# Editing a nanobody against the carbon storage regulator

Target, the carbon storage regulator of Gammaproteobacteria: MLIISRKDAESIVIRPSDDVDPQTTLADLFQDGPIEITVFSAGGSRVKMGVQAPSQLSIWRKDAQDDVAA

Starting nanobody (VHH): QVQLVESGGGLVQAGGSLRLSCAASGLIFSRYPMGWFRQAPGKEREFVAAIDVDGDTFYADSVKGRFTISRDNSKNTQYLQMNSLKPEDTAVYYCAALRPYGGKGTGGPDYWGQGTQVTVSS

Backbone model:
Amino acid sequence: MLIISRKDAESIVIRPSDDVDPQTTLADLFQDGPIEITVFSAGGSRVKMGVQAPSQLSIWRKDAQDDVAA
Amino acid sequence: QVQLVESGGGLVQAGGSLRLSCAASGLIFSRYPMGWFRQAPGKEREFVAAIDVDGDTFYADSVKGRFTISRDNSKNTQYLQMNSLKPEDTAVYYCAALRPYGGKGTGGPDYWGQGTQVTVSS
Repeated sequence: MLIISRKDAESIVIRPSDDVDPQTTLADLFQDGPIEITVFSAGGSRVKMGVQAPSQLSIWRKDAQDDVAA
Repeated sequence: QVQLVESGGGLVQAGGSLRLSCAASGLIFSRYPMGWFRQAPGKEREFVAAIDVDGDTFYADSVKGRFTISRDNSKNTQYLQMNSLKPEDTAVYYCAALRPYGGKGTGGPDYWGQGTQVTVSS
């Protein structure tokens, strides 16, 4: 589970990991469960959430200006 | 090797309090968001609380106002203060180290403790 806080104009990006076989079926991709996003707090200037996803997907922060994946 | 070791569990009467501790080793503690999960018999493991590297806290609705998570980076330790305990809080409580960055998805925390039993009697 990744803990993420986002404000206006910020995003979470979820995409296939670089090492995913292009012939992977949807059933295989999600065999360990769904993408699940849980909101912990929506008050104030930021939304606080937990993100769970299959290991064959990658989760990244995307900011409005200059942050690359890290 | 990463190790998370819980302590402070036990038997307590309803309305009572307990303080759980989790000592971490084998990781740079200040870089990890930390959390607590619990599992009651016959139920799925559920999120209880988390604290990020900046000290922001997150709580499940069922524990808000009763439980307080904290961390002490100088001791590589996180804490869960549990007040106003109810029989429904009876579970094994697990310390967890959460994912500090984006990258490959995961169904749960990067590391788990072995758990400590909390039993709340009426």

The site lay mostly on the target's strands, at Leu2 to Ser5, Phe40, Ser41, Lys48, Met49 and Leu57 to Arg61, with loop residues Met1, Ser17, Asp18 and Ala53 to Ser55 alongside. Numbering is sequential along each chain, without an antibody scheme.

All structures and outcomes came from comparing computed models, and none was measured. Each variant was built from the current lead and judged against it. Every edit was to the nanobody, which began without a reliably modelled position on the target.

## CDR1 and CDR3

Changing proline 33 to isoleucine, in CDR1, lowered computed binding. Neither version could be placed with confidence, so no contact explained the decline.

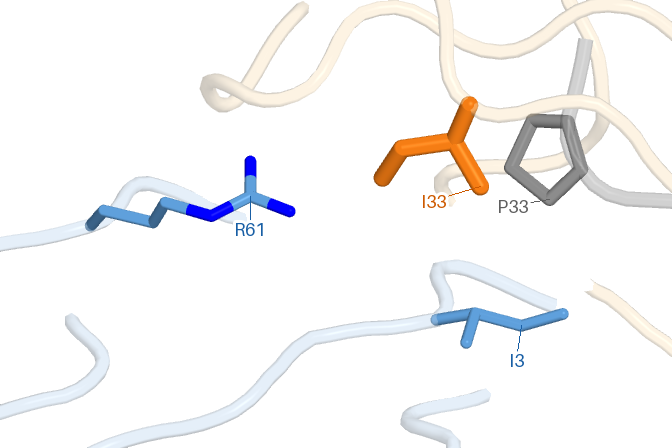
Proline 33 to isoleucine, with the old side chain in gray, the new in orange, and target Ile3 and Arg61 in blue. Only one of the repeated predictions is pictured each time, with dashes for its possible hydrogen bonds; a bond that most other predictions lack is treated as absent in the text.

The next variant combined proline 33 to leucine with arginine 99 to valine and glycine 102 to valine, both in CDR3. It was predicted to bind more weakly. The added hydrophobic side chains produced no dependable pose, and their effects could not be separated.

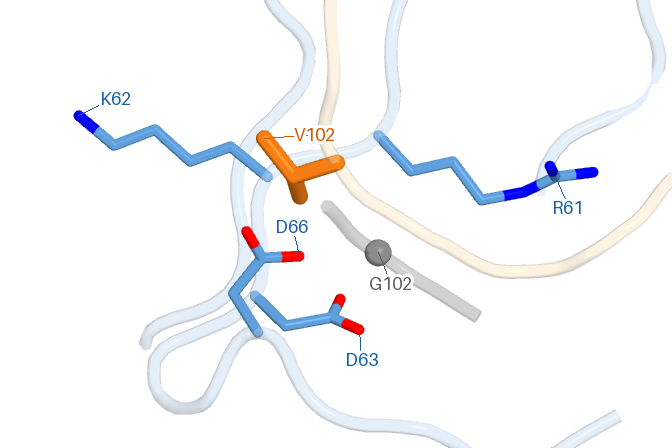
Glycine 102 to valine near target Arg61, Lys62, Asp63 and Asp66, with the old binder overlaid on the new pose.

With proline 100 to serine and tyrosine 101 to threonine, computed binding went up. A credible pose appeared, in which Ser100 made a backbone hydrogen bond to target Arg61 and Thr101 grazed target Leu2 and Arg61. Removing proline's ring may have let CDR3 settle against the strands, though neither edit was tested alone. This variant became the current lead.

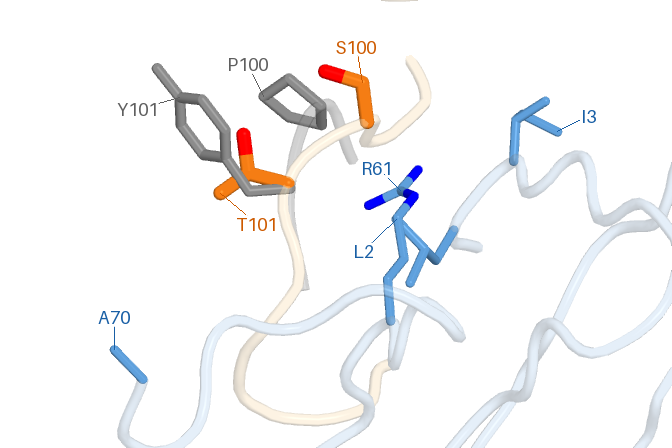
Proline 100 to serine and tyrosine 101 to threonine near target Leu2, Ile3 and Arg61.

## CDR3 side chains and backbone

Lysine 104 to serine sent computed binding sharply down. The lysine had rested against target Ser17 and formed a salt bridge with target Asp19, and with serine the pose became uncertain. Serine is short and uncharged, so this particular arrangement may have depended on the charge pair.

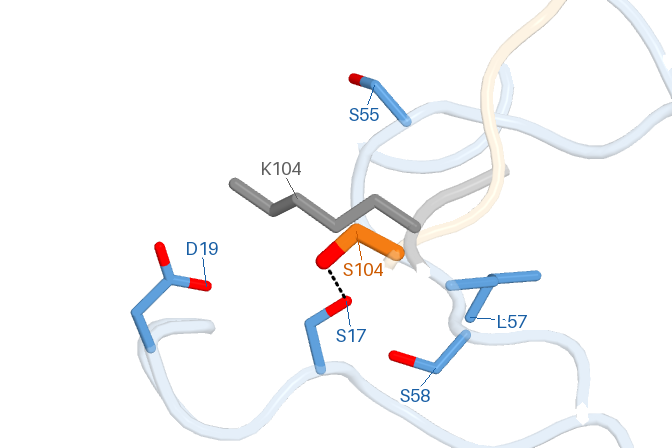
Lysine 104 to serine near target Ser17, Asp19 and Leu57.

A variant carrying glycine 102 to valine, glycine 103 to leucine and glycine 108 to phenylalanine was predicted to bind far more weakly. Gly102 had skimmed target Leu2 and Ile59 to Arg61, while Gly103 and Gly108 had hydrogen bonded, backbone to backbone, with target Ile59 and Met1 respectively. No reliable pose remained. Glycine permits close approach and unusual backbone angles, which bulky replacements may have prevented.

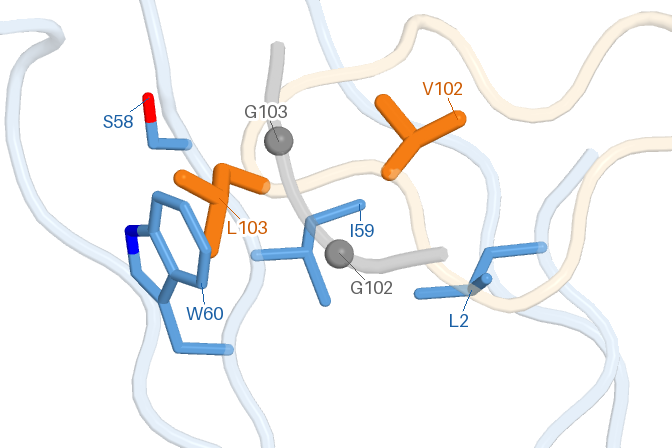
Glycine 102 to valine and glycine 103 to leucine, overlaid on the earlier pose near target Leu2, Ser58, Ile59 and Trp60.

Arginine 99 to leucine, together with serine 100 to tyrosine, caused a large fall in computed binding. Arg99 had paired its backbone with target Met1 and Ile3 and lain against target Leu2, while Ser100 had bonded to target Arg61. The variant could not be positioned confidently. Backbone bonds need no particular side chain, but changed side chains might have pushed them out of alignment.

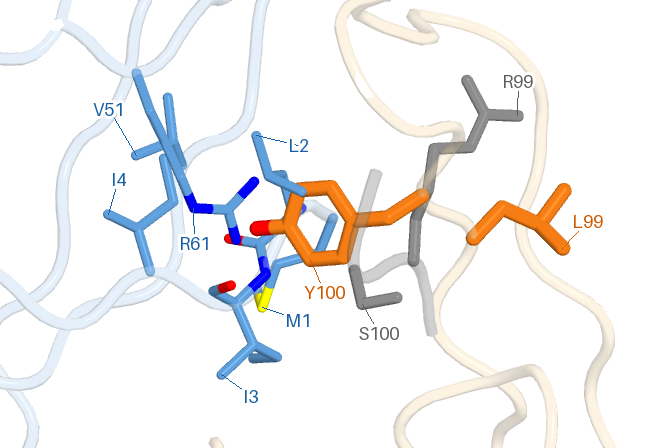
Arginine 99 to leucine and serine 100 to tyrosine, overlaid on the earlier pose near target Met1, Leu2, Ile3 and Arg61.

## CDR2 and the length of CDR3

Tyrosine 59 to leucine in CDR2, paired with glycine 105 to alanine, was predicted to weaken binding greatly. Tyr59 had only brushed target Phe40, whereas Gly105 had shared a backbone hydrogen bond with target Leu57. The pose lost definition, perhaps because even a methyl group disturbed that stretch of CDR3, although the tyrosine edit could also have been responsible.

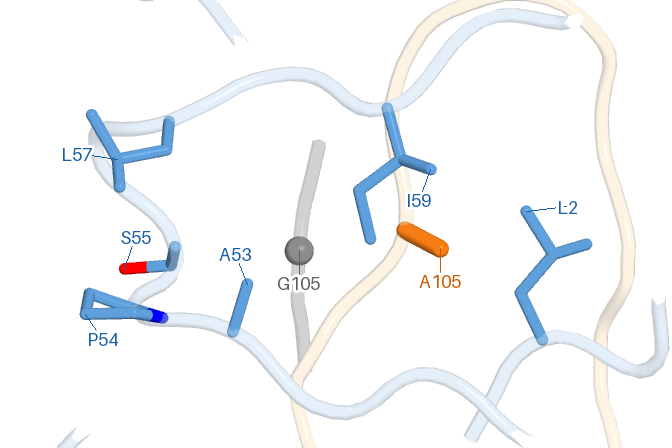
Glycine 105 to alanine, overlaid on the earlier pose near target Pro54, Ser55 and Leu57.

Computed binding also dropped steeply with phenylalanine 58 to tyrosine, arginine 99 to aspartate and threonine 101 to isoleucine. Phe58, in CDR2, had sat against target Ile3, Phe40 and Lys48, and Arg99 and Thr101 had lain by target Leu2. No trustworthy pose survived. A new hydroxyl at a largely hydrophobic patch and a reversed charge were both plausible causes.

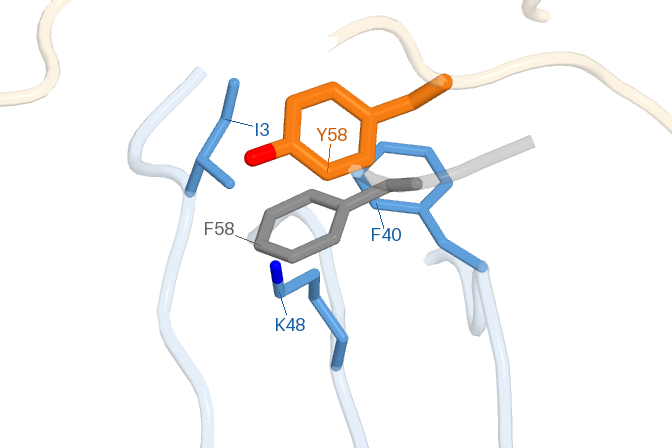
Phenylalanine 58 to tyrosine near target Ile3, Phe40 and Lys48.

The following variant joined lysine 104 to serine, proline 109 to glutamine and aspartate 110 to glutamate, and was predicted to bind far more tightly. Ser104 gave up the salt bridge and only grazed target Asp18 and Asp19, while Gln109 lost proline's light touch on target Met1. Glu110, longer than the aspartate that had made no lasting contact, hydrogen bonded to the backbone of target Met1.

The pose also shifted. Nanobody Phe47, Ala50 and Phe58 gained packing against target Met1, Ile3 and Ile4 respectively, while the backbone bonds from nanobody Arg99, Ser100 and Gly103 to target Ile3, Arg61 and Ile59 disappeared. Ser104 had been costly alone, so its effect apparently depended on the accompanying edits. All three were carried forward in the current lead.

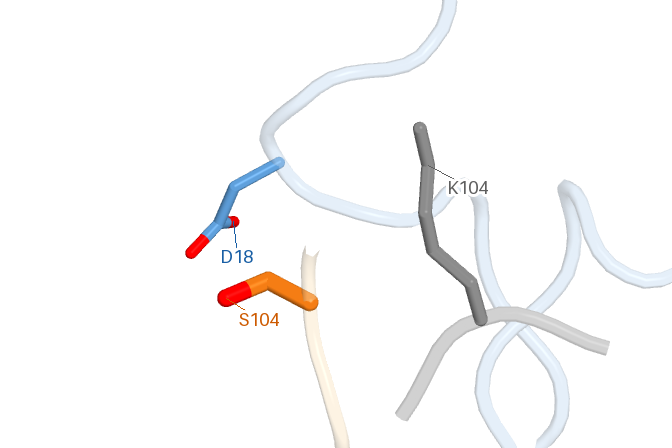
Lysine 104 to serine near target Asp18, with the old binder overlaid on the new pose.

Arginine 99 to leucine, glycine 102 to threonine and serine 104 to threonine together reduced computed binding. In the current lead, Arg99 had hydrogen bonded to the backbone of target Ala53, Pro54 and Leu57, which a leucine side chain cannot do. Leu99 kept its contacts with target Met1 but left target Leu2 as the pose moved. Thr102 lost glycine's backbone bond to target Ile59, and Thr104 made no consistent contact. The missing polar bonds plausibly explained the decline.

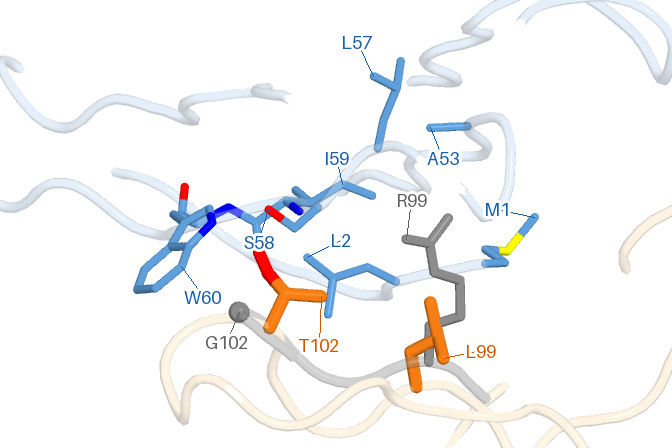
Arginine 99 to leucine and glycine 102 to threonine near target Met1, Leu2, Ala53, Leu57 and Ile59.

## Positions 32 and 101

After tyrosine 32 to glutamine, in CDR1, the nanobody was predicted to bind more tightly. Neither residue touched the target consistently, so the contacts offered no explanation, though an effect on loop shape was possible. This variant became the current lead.

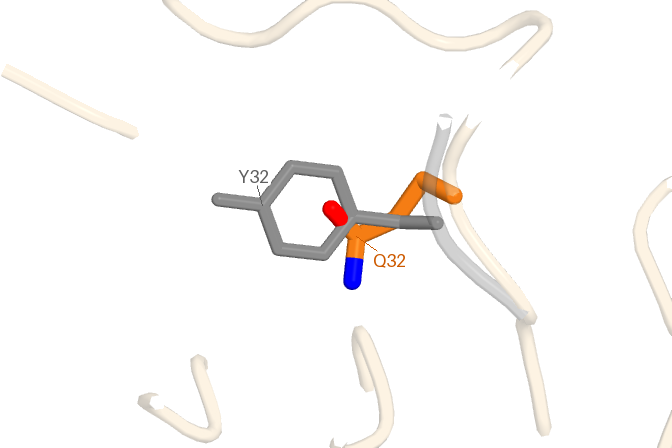
Tyrosine 32 to glutamine, with no target residue close enough to be drawn.

Returning threonine 101 to tyrosine left computed binding about level. Threonine had packed against target Leu2 and Arg61 and hydrogen bonded to the latter. Tyrosine kept the packing, extended it to target Ile4, and bonded to the backbone of target Ile3 instead. The exchange appeared even, and Thr101 stayed.

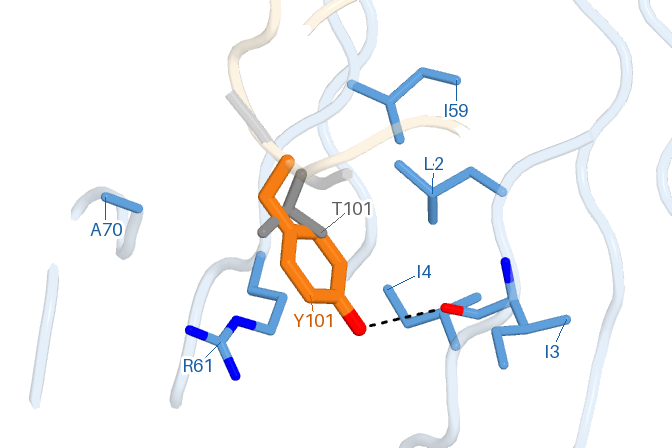
Threonine 101 to tyrosine near target Leu2, Ile3, Ile4 and Arg61.

## CDR2 and the neighbouring loops

Aspartate 56 to leucine, in CDR2, made little difference to computed binding. A salt bridge with target Lys48 gave way to packing against the same residue. Lysine has a hydrocarbon stem beneath its charged tip, which may explain why either partner served. The current lead kept Asp56.

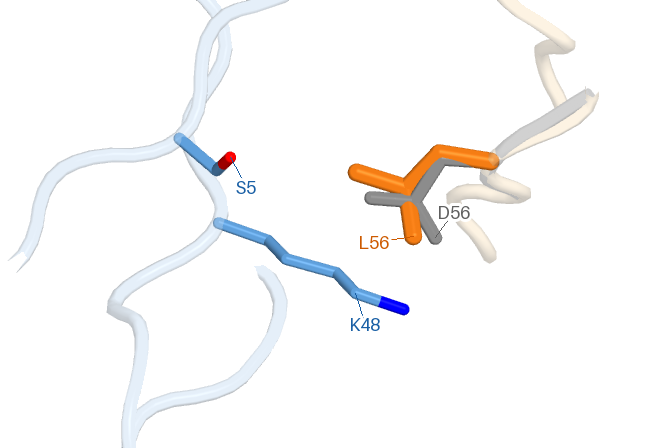
Aspartate 56 to leucine near target Ser5 and Lys48.

When aspartate 56 to leucine was combined with phenylalanine 58 to tyrosine, computed binding fell a long way. Leu56 again lay against target Lys48, and Tyr58 retained phenylalanine's contacts with target Ile3, Ile4, Phe40 and Lys48. Since Leu56 alone had been neutral, the comparison pointed to tyrosine. Its hydroxyl may have been poorly accommodated among those hydrophobic groups.

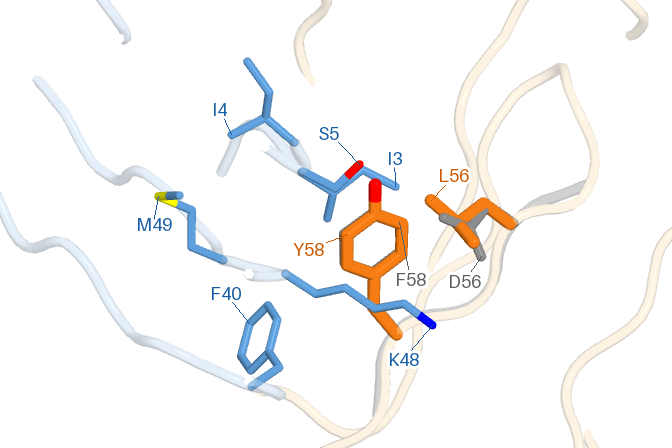
Aspartate 56 to leucine and phenylalanine 58 to tyrosine near target Ile3, Ile4, Phe40 and Lys48.

A variant with proline 33 to aspartate and threonine 106 to valine was predicted to bind about as well as the current lead. Asp33 rested on target Ile3 as proline had, and position 106 made no regular contact with either side chain. Neither edit was kept.

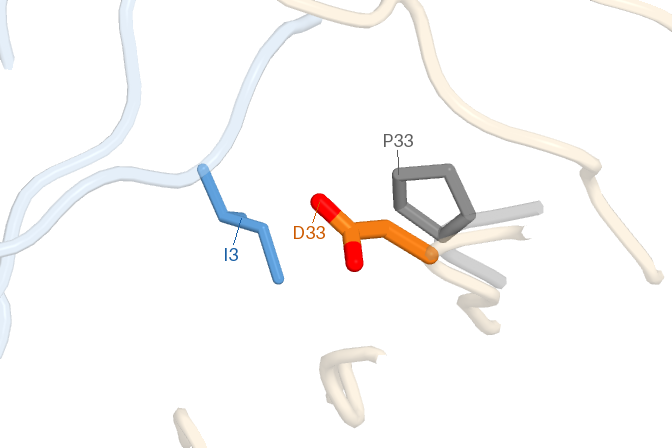
Proline 33 to aspartate near target Ile3.

Phenylalanine 58 to valine, tyrosine 59 to phenylalanine and glycine 103 to serine produced much weaker predicted binding. Val58 still met target Phe40 and Lys48 but no longer reached target Ile3 and Ile4. Positions 59 and 103 kept their faint contacts with target Phe40 and Trp60 respectively. Elsewhere, nanobody Pro33 parted from target Ile3, and the backbone bonds of nanobody Thr57 and Gly102 to target Lys48 and Ile59 were lost. An underfilled patch at 58 was a likely cause, though not an isolated one.

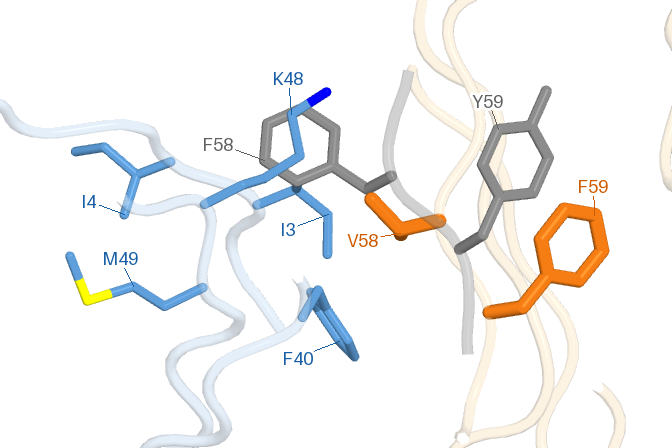
Phenylalanine 58 to valine and tyrosine 59 to phenylalanine near target Ile3, Ile4, Phe40 and Lys48.

On its own, phenylalanine 58 to isoleucine cut computed binding severely. Isoleucine reached target Ile3, Ile4 and Lys48 but missed target Phe40. Nanobody Pro33 and Phe47 also lost their packing against target Ile3 and Met1, and the Asp56 salt bridge to target Lys48 broke. Hydrophobicity alone seemed insufficient, with the broad, flat ring needed to span the patch and seat its neighbours.

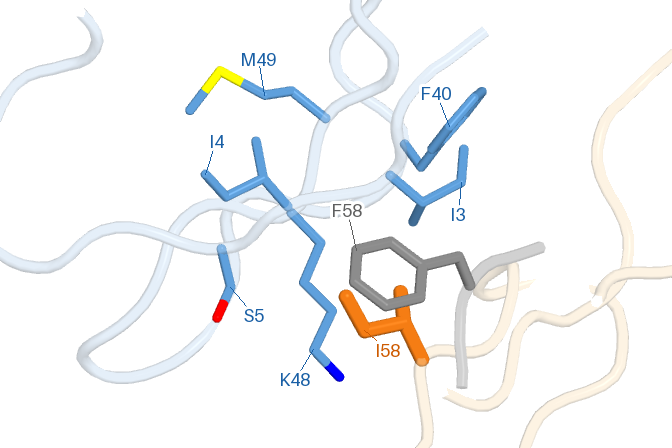
Phenylalanine 58 to isoleucine near target Ile3, Ile4, Phe40 and Lys48.

Aspartate 56 to tryptophan, serine 104 to glycine and glycine 107 to isoleucine were together predicted to bind much more weakly. Asp56 had paired with target Lys48, Ser104 had lacked a lasting contact, and Gly107 had skirted target Ser17, Ser55 and Leu57. The model no longer settled on a pose. As leucine had been tolerated at 56, crowding by tryptophan or Ile107 seemed likelier than loss of charge alone.

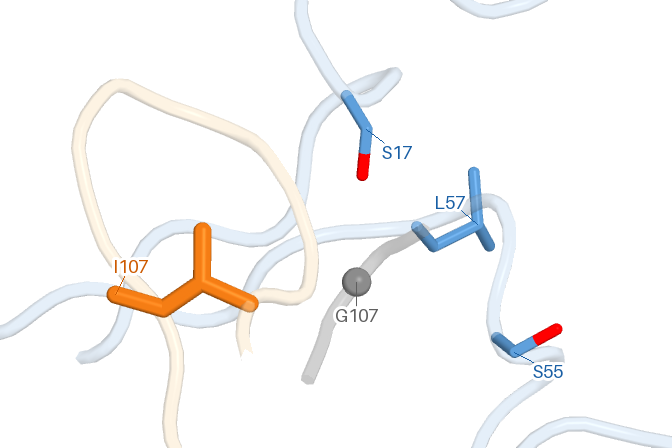
Glycine 107 to isoleucine, overlaid on the earlier pose near target Ser17, Ser55 and Leu57.

Proline 33 to isoleucine, now made in the current lead, brought computed binding down substantially. Both residues packed against target Ile3, so the contacts did not account for the loss. Because the variant containing Asp33 had held level, isoleucine's branched bulk was a more plausible problem than removal of the proline ring.

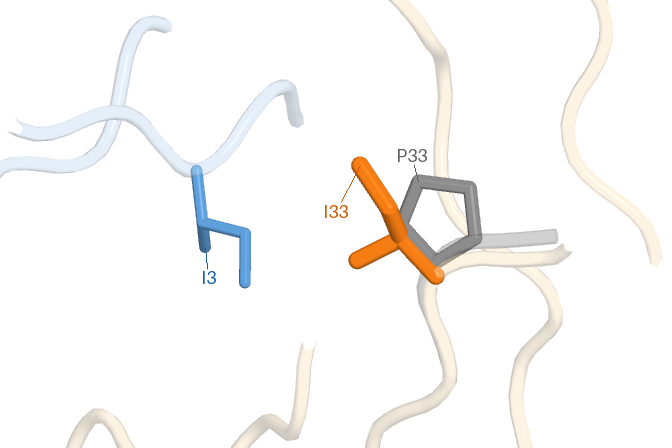
Proline 33 to isoleucine beside target Ile3.

## The resulting interface

The best design carried Gln32, Ser100, Thr101, Ser104, Gln109 and Glu110. It had a confidently modelled interface and was predicted to bind far more tightly than the starting nanobody.

Its sequence: QVQLVESGGGLVQAGGSLRLSCAASGLIFSRQPMGWFRQAPGKEREFVAAIDVDGDTFYADSVKGRFTISRDNSKNTQYLQMNSLKPEDTAVYYCAALRSTGGSGTGGQEYWGQGTQVTVSS

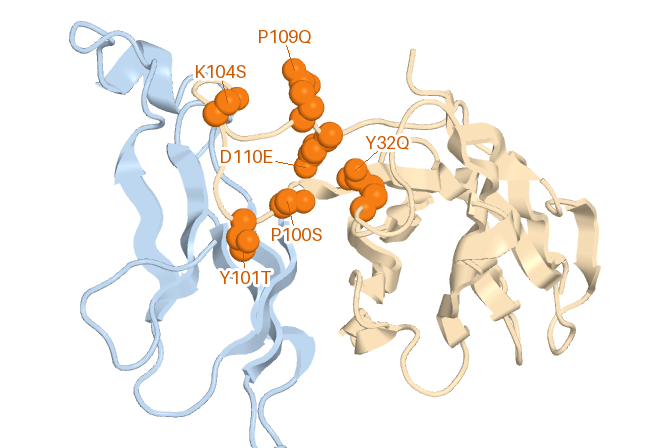
The whole final complex, with the target in pale blue, the nanobody in pale orange and side chains that differ from the start as orange spheres.

The predictions favored hydrophobic cover for the start of the target chain. Nanobody Phe37 and Phe47, from the framework, met target Met1, while nanobody Pro33, Ala50 and Leu98 surrounded target Ile3. The clearest preference was for phenylalanine at nanobody position 58, spanning target Ile3, Ile4, Phe40 and Lys48. Beside it, target Lys48 took a backbone bond from nanobody Thr57 and accepted either aspartate or leucine at 56.

The models also favored polar partners for the target's exposed backbone. Nanobody Arg99 bonded to target Met1, Ala53 and Leu57, Gly102 to target Ile59, and Glu110 to target Met1. At 101, threonine and tyrosine served about equally against target Leu2 and Arg61, and glutamine was preferred to tyrosine at 32 without an evident contact.

The predictions argued against isoleucine at 33 and against tyrosine or branched aliphatic residues at 58. They also discouraged replacing Arg99 or enlarging the CDR3 glycines, although those edits were only ever tested in combination.